The target is a thiol-disulfide isomerase-like thioredoxin from Paenibacillus, or possibly one domain of that protein. The site combines a hydrophobic loop, an exposed beta strand and parts of the neighbouring helices. The binder is a nanobody of 125 residues, numbered sequentially rather than by an antibody scheme. All structures and effects on binding described here are computed, not measured.

Target sequence: MSVVELTSIEEIDSFIEINPLSMLYVSQEDCNVCHAIYPKLKTMLKLYPKLALARVNASQVEEITGRFLIFSVPTILIFLDGREYLREGRFVQFEQLKKQLQLLSDEV

Starting design: DVQLVESGGGLVQPGGSLRLSCAASGRTFSESIMGWFRQAPGKEREFVVAINWEGETLDAVSLEGRFTISRDNAKNTVYLQINSLRPEDTAVYYCASIGYTYDWSGRLARFETYWGQGTLVTVSS

Modelled complex:
Amino acid sequence: MSVVELTSIEEIDSFIEINPLSMLYVSQEDCNVCHAIYPKLKTMLKLYPKLALARVNASQVEEITGRFLIFSVPTILIFLDGREYLREGRFVQFEQLKKQLQLLSDEV
Amino acid sequence: DVQLVESGGGLVQPGGSLRLSCAASGRTFSESIMGWFRQAPGKEREFVVAINWEGETLDAVSLEGRFTISRDNAKNTVYLQINSLRPEDTAVYYCASIGYTYDWSGRLARFETYWGQGTLVTVSS
Repeated sequence: MSVVELTSIEEIDSFIEINPLSMLYVSQEDCNVCHAIYPKLKTMLKLYPKLALARVNASQVEEITGRFLIFSVPTILIFLDGREYLREGRFVQFEQLKKQLQLLSDEV
Repeated sequence: DVQLVESGGGLVQPGGSLRLSCAASGRTFSESIMGWFRQAPGKEREFVVAINWEGETLDAVSLEGRFTISRDNAKNTVYLQINSLRPEDTAVYYCASIGYTYDWSGRLARFETYWGQGTLVTVSS
């Protein structure tokens, strides 16, 4: 699975619009928790082939914080049909996230 | 349903200060992200400042810290303190509430944004 990195608000908005089910992983380079969580997330998402994954560096795309009301990193945002359905912060409960992703995948 | 009523707008002189209020009614104020946005004539609505349920704040970088948000959960009210007012701050200021909405089954939660009607701030040159 190739990883998509988005570098502008325009790319982010297009990604959400084009993909029926999508996840944004919002991080920054000096975030150790972000680096620890991302590999686990990538591995888990192989179970959900309908979900499109992209990452965003909040230091590179500073407007993302106001655009999506992101108070801290990491933040996981999940969209269904262009609308935000849920978000997770640094305390990701992976089993609960998998349950919700299965429910969302069934809607697509 | 969430209803948001802004107040405190008016005419002020450059360099002055103003405090806007937003009274929220309806569901779950204390679990919502509350924010302030503004729209100047002929421009798109832009983000100003927000506060989450834990009290963390997020400010638009371009506004240089002149805008401060606070919340009073006992009164279901958020405030916007605007300092060092400039003519370019003239706009309609909107309160926003963003929170989870569940369907009848409780299966899926969505973030939804509710807007107030706005309050006009005019800064005379």

At the start, the binder's I33, F47, A50, N52, L58 and I98 gather around the target loop bearing L69 and F71. CDR3 covers the target's strand from R83 to R87, making a backbone hydrogen bond from binder F111 to target E84, and reaches the helix that carries target L103 and L104. Each mutant is built on the best design so far and compared with it.

Here is the prediction for I98L: binding is flat. This CDR3 position rests against the target's L69 as either isoleucine or leucine. The two are equally large and similarly hydrophobic, so the contact seems indifferent to where the side chain branches. The edit is not kept.

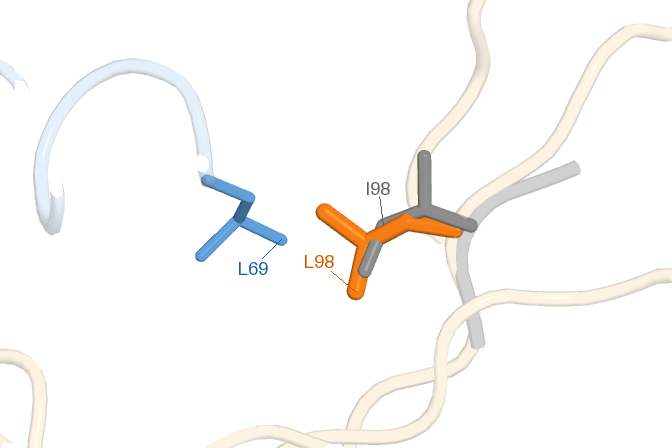
I98L beside target L69, with the old side chain in gray, the new one in orange and the target's residues in blue. Dashes in these pictures mark polar contacts in a single prediction; the text counts only contacts that most of the models share.

I51Y/I98L is expected to weaken binding. The binder adopts a different pose: position 51 in CDR2 trades a glancing contact with target F71 for one with L69, and position 98 leaves L69 for target T65 and F71. Since I98L alone is neutral, suspicion falls on the bulky tyrosine, which may reshape CDR2. The starting design stays.

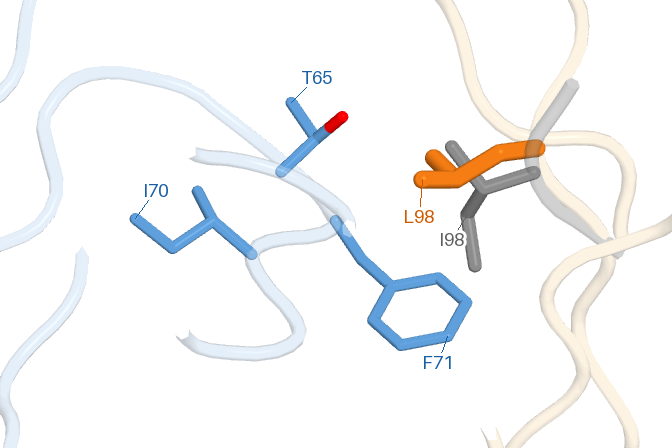
I98L with target T65, I70 and F71, the old binder overlaid on the new pose.

With T57L/A109G, the binder is predicted to hold the target less avidly. T57 in CDR2 only grazes target F71, and A109 in CDR3 only grazes target Y85, yet the mutant cannot be placed reliably on the target. Glycine may loosen CDR3, but such light contacts do not explain the loss, and neither edit can be singled out. Both are dropped.

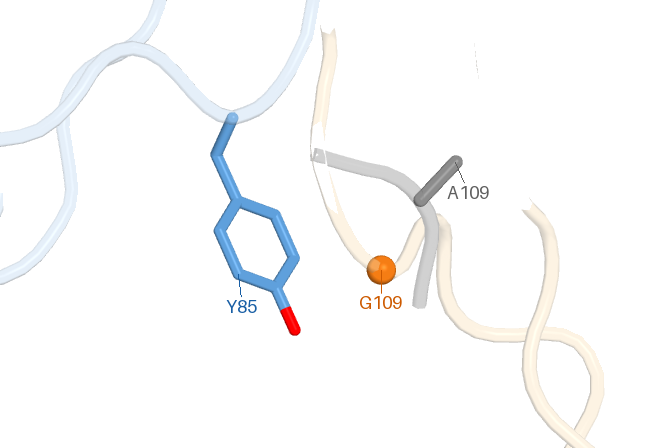
A109G beside target Y85.

The computed call for N52T is that binding is sharply down. N52 in CDR2 lies against the ring of target F71, and with threonine no dependable binding pose emerges. Threonine branches right next to the backbone, so it may crowd the ring or disturb the CDR2 turn. Asparagine stays.

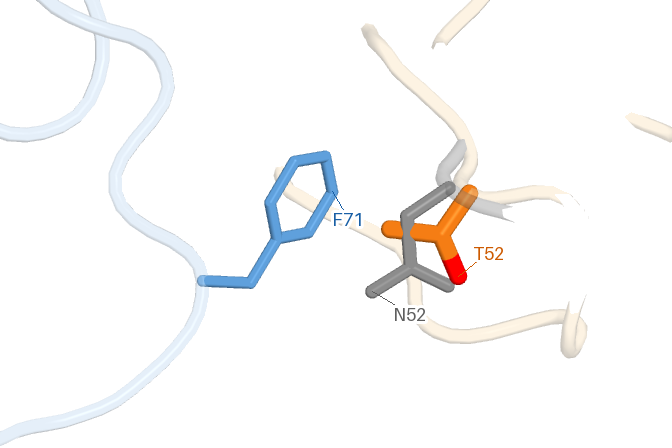
N52T near target F71, with the mutant overlaid on the earlier design's pose.

I51V is expected to leave binding as is. Valine brushes target F71 just as lightly as isoleucine does. This marginal CDR2 position appears to tolerate a slightly smaller side chain of similar shape, in contrast to the large ring tried earlier. The edit is not adopted.

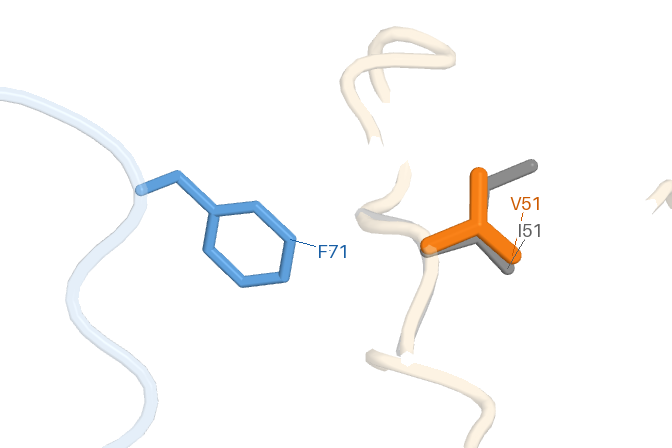
I51V beside target F71.

With A50P, the modelled binder may well bind the target far less avidly. A50, at the base of CDR2, sets its methyl group against target F71, whereas the proline mutant has no trustworthy pose. Proline adds bulk and removes a backbone hydrogen bond donor, and either could spoil a close fit around the ring. Alanine is retained.

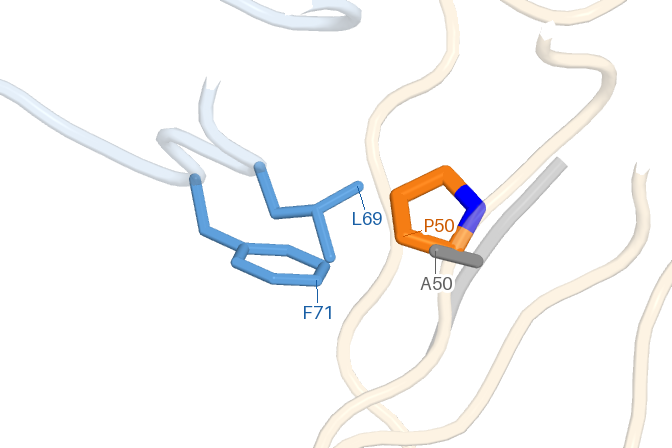
A50P near target L69 and F71, with the mutant overlaid on the earlier design's pose.

Here is the prediction for Y100E: binding is down. Y100 in CDR3 skims the target's Y85 and R87. Glutamate makes no lasting contact, not even with the oppositely charged R87, and a new contact between binder L58 and target I70 does not compensate. A nearby opposite charge evidently does not guarantee a salt bridge. The starting design remains the best design so far.

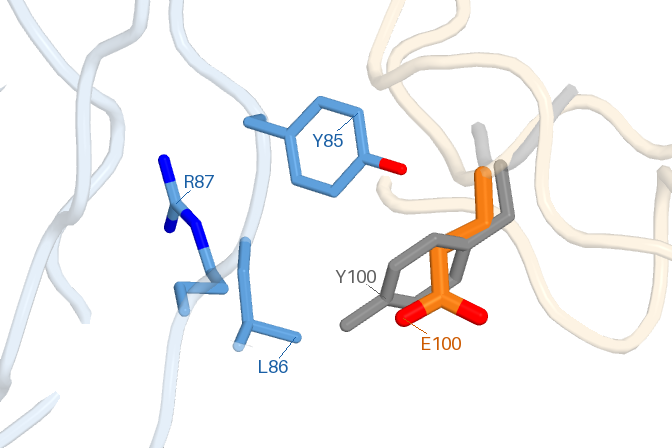
Y100E with target Y85, L86 and R87.

G106R is expected to improve binding. Glycine at this CDR3 position has no persistent contact with the target. Arginine lays its long side chain against target L80 and Y85 and forms salt bridges with target D81 and E107. Nearby, binder Y100 settles against target Y85, binder D103 hydrogen bonds to that same tyrosine, and binder L108 meets target L103.

The likely lesson is that arginine suits a patch where acidic groups border hydrophobic ones, because its stem can serve one and its charged tip the other. This mutant becomes the best design so far.

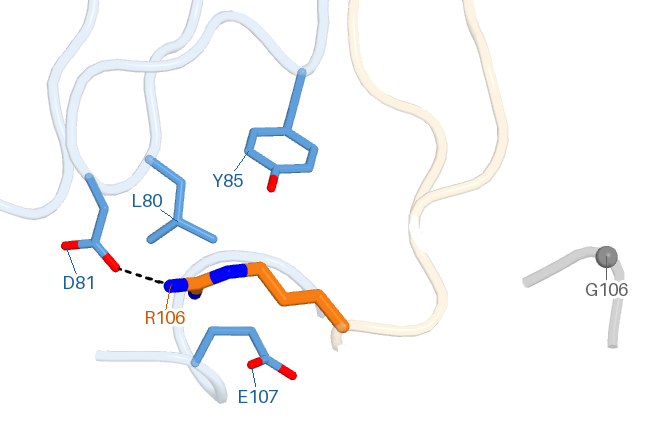
G106R with target L80, D81, Y85 and E107, the old binder overlaid on the new pose.

With T28G, the binder is predicted to bind the target just as before. This CDR1 position engages the target as neither threonine nor glycine, so removing the side chain presumably costs the interface nothing. The edit is not carried forward.

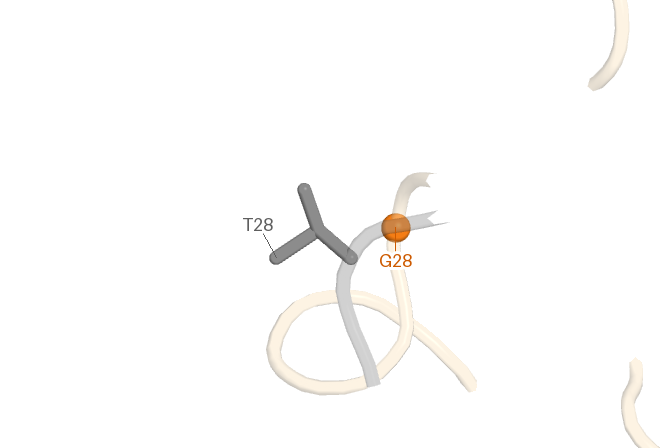
T28G, with no target residue close enough to be drawn.

The computed call for L108Y is that binding is down. L108 in CDR3 sits against both Y85 on the target's strand and L103 on its helix. Tyrosine keeps only Y85, and the pose shifts. Binder Y100 loses its contact with Y85, binder D103 loses its hydrogen bond to it, and binder R106 lets go of target L80. The rigid ring probably fits this space poorly and displaces its neighbours. Leucine stays.

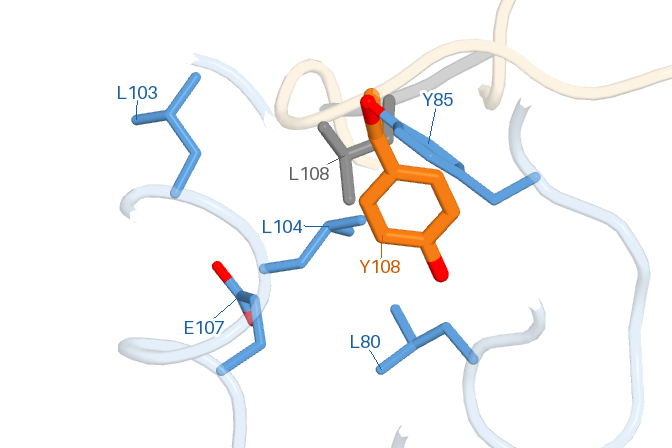
L108Y among target L80, Y85, L103, L104 and E107.

I98L/F111W is expected to strengthen binding. Position 98 still rests on target L69. In CDR3, W111 preserves phenylalanine's backbone hydrogen bond to target E84 and its contacts with E84 and R87, while extending to target L86. Binder R106 now leans on target E107 and no longer on Y85, and binder Y100 gives up both its contact with Y85 and a hydrogen bond to the backbone of target R87.

Because I98L alone was neutral in the starting design, the broader tryptophan ring is the likelier source of the gain, although it is not tested alone. Both edits join G106R in the best design so far.

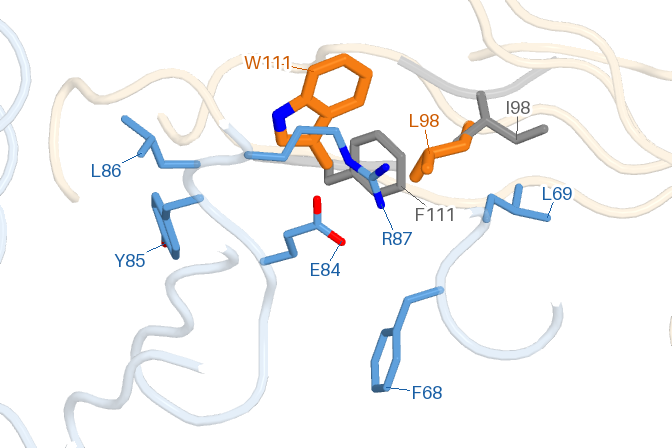
I98L/F111W with target F68, L69, E84, Y85, L86 and R87.

With L98Q/Y100R, the modelled binder may well bind the target less avidly. Q98 stays against target L69 and adds a hydrogen bond to target R87. R100 hydrogen bonds to the backbone of target Y85, where tyrosine by now has no stable contact. New hydrogen bonds need not be a net gain, since polar groups must shed water to form them. That cost, or a positive charge brought near R87, could explain the result, but the edits cannot be separated. Neither is kept.

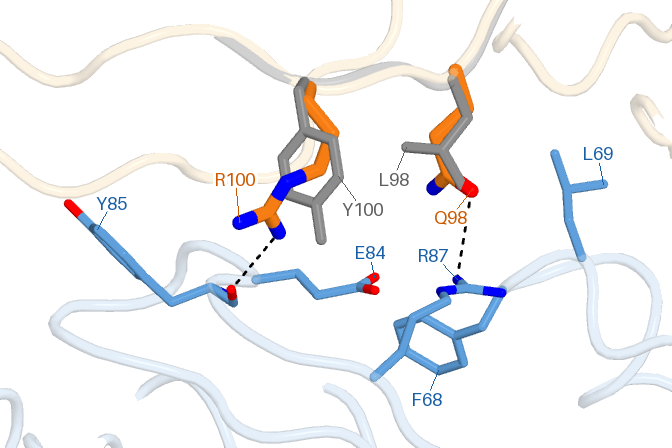
L98Q/Y100R with target F68, L69, E84, Y85 and R87.

Here is the prediction for L58D/R110K: binding is steeply down. L58 in CDR2 spans the target's T65, L69 and F71, while R110 in CDR3 lies along target R83 and Y85, despite sharing a positive charge with R83. The mutant finds no credible pose. Putting charged aspartate on a hydrophobic patch is the more obvious chemical offence, but lysine also lacks arginine's flat, stackable tip, so either edit may contribute. Both are discarded.

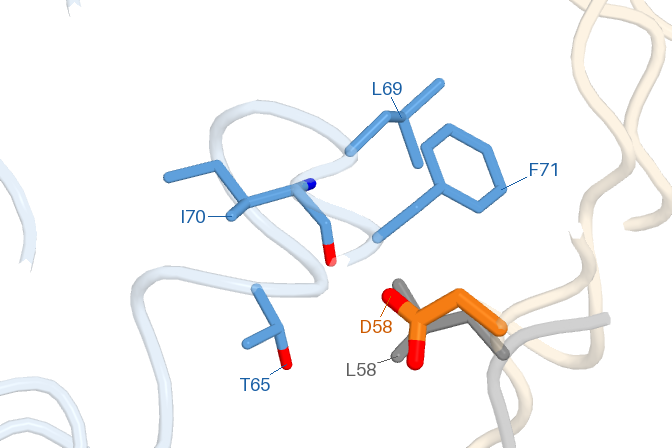
L58D with target T65, L69, I70 and F71.

A109P/E112Q is expected to leave binding unchanged. Proline grazes target Y85 as alanine does, suggesting that CDR3 can accept a constrained backbone here. Binder E112 forms a salt bridge with target R83 in the starting design but no longer does in the best design so far, and glutamine makes no regular contact either. There seems to be little to lose by removing that charge. The edits are not taken up.

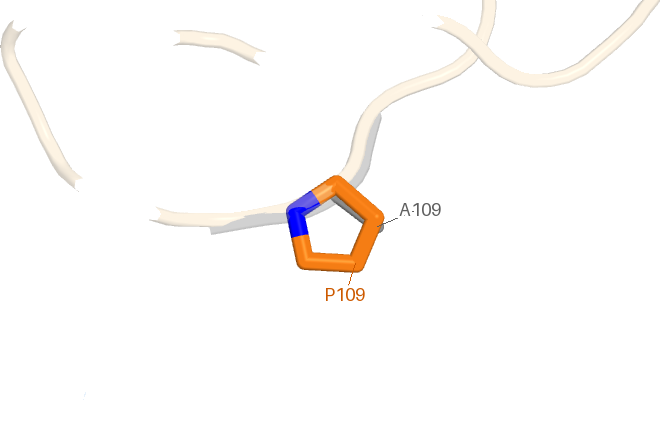
A109P, with no target residue near enough to be shown.

With T28G, now made on the design carrying L98, R106 and W111, the binder is again predicted to bind much as before. This CDR1 position remains clear of the target with either residue, and threonine stays.

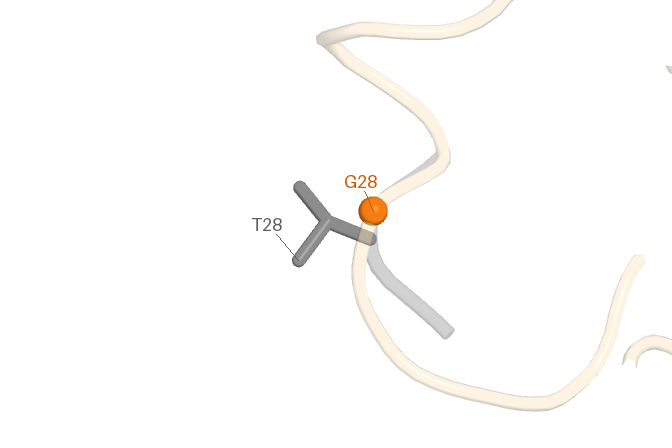
T28G, with no target residue within drawing range.

The computed call for A50V/R106I is that binding is down by a wide margin. Valine enlarges the small side chain that meets target F71. Isoleucine cannot make arginine's salt bridges to target D81 and E107. No reliable pose remains, and because both sides of the interface change at once, the blame cannot be divided. Neither edit is kept.

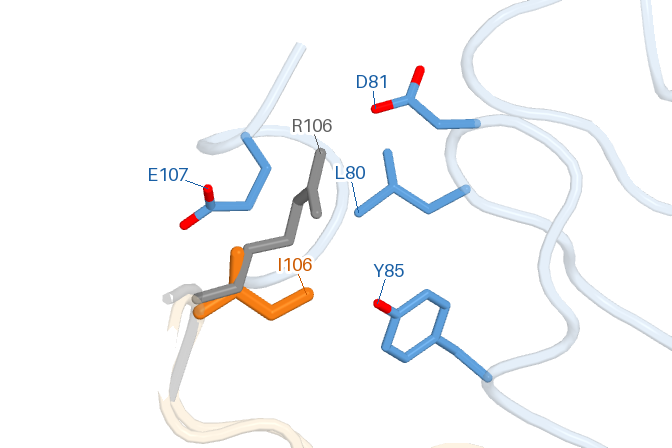
R106I with target L80, D81, Y85 and E107.

The best design overall carries I98L/G106R/F111W and is predicted to bind far better than the starting design, with an interface that is modelled confidently.

Final design: DVQLVESGGGLVQPGGSLRLSCAASGRTFSESIMGWFRQAPGKEREFVVAINWEGETLDAVSLEGRFTISRDNAKNTVYLQINSLRPEDTAVYYCASLGYTYDWSRRLARWETYWGQGTLVTVSS

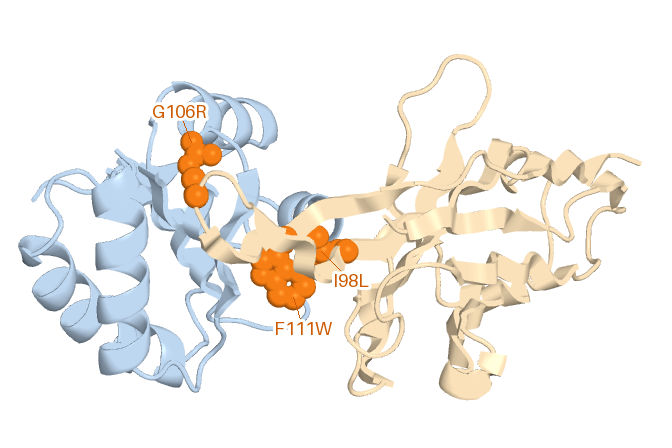
The whole final complex, with the target in pale blue, the binder in pale orange and the side chains that differ from the start as orange spheres.

What this target wants, as far as the predictions go, is a close fit on its hydrophobic loop and broad coverage along its strand. Around target L69 and F71, they favor keeping the binder's small A50, its N52 and its hydrophobic L58, with leucine or isoleucine at 98. Binder I33 and F47 also line this patch, though neither is varied. Along the strand, they favor a large aromatic at binder position 111, probably best as tryptophan, with its backbone bonded to target E84. Binder L108 fits between target Y85 and L103, with D103 and R110 of the binder also meeting Y85. The clearest single gain is arginine at binder position 106, which reaches the target's acidic D81 and E107.

The predictions disfavor proline at binder position 50, threonine at 52, glutamate at 100 and tyrosine at 108, and probably tyrosine at 51. On the weaker evidence of paired edits, they also argue against polar replacements at 58 and 98, extra bulk at 50 and loss of the charge at 106. The edits tried at binder positions 28 and 112, which stand clear of the target in the improved design, bring no predicted benefit.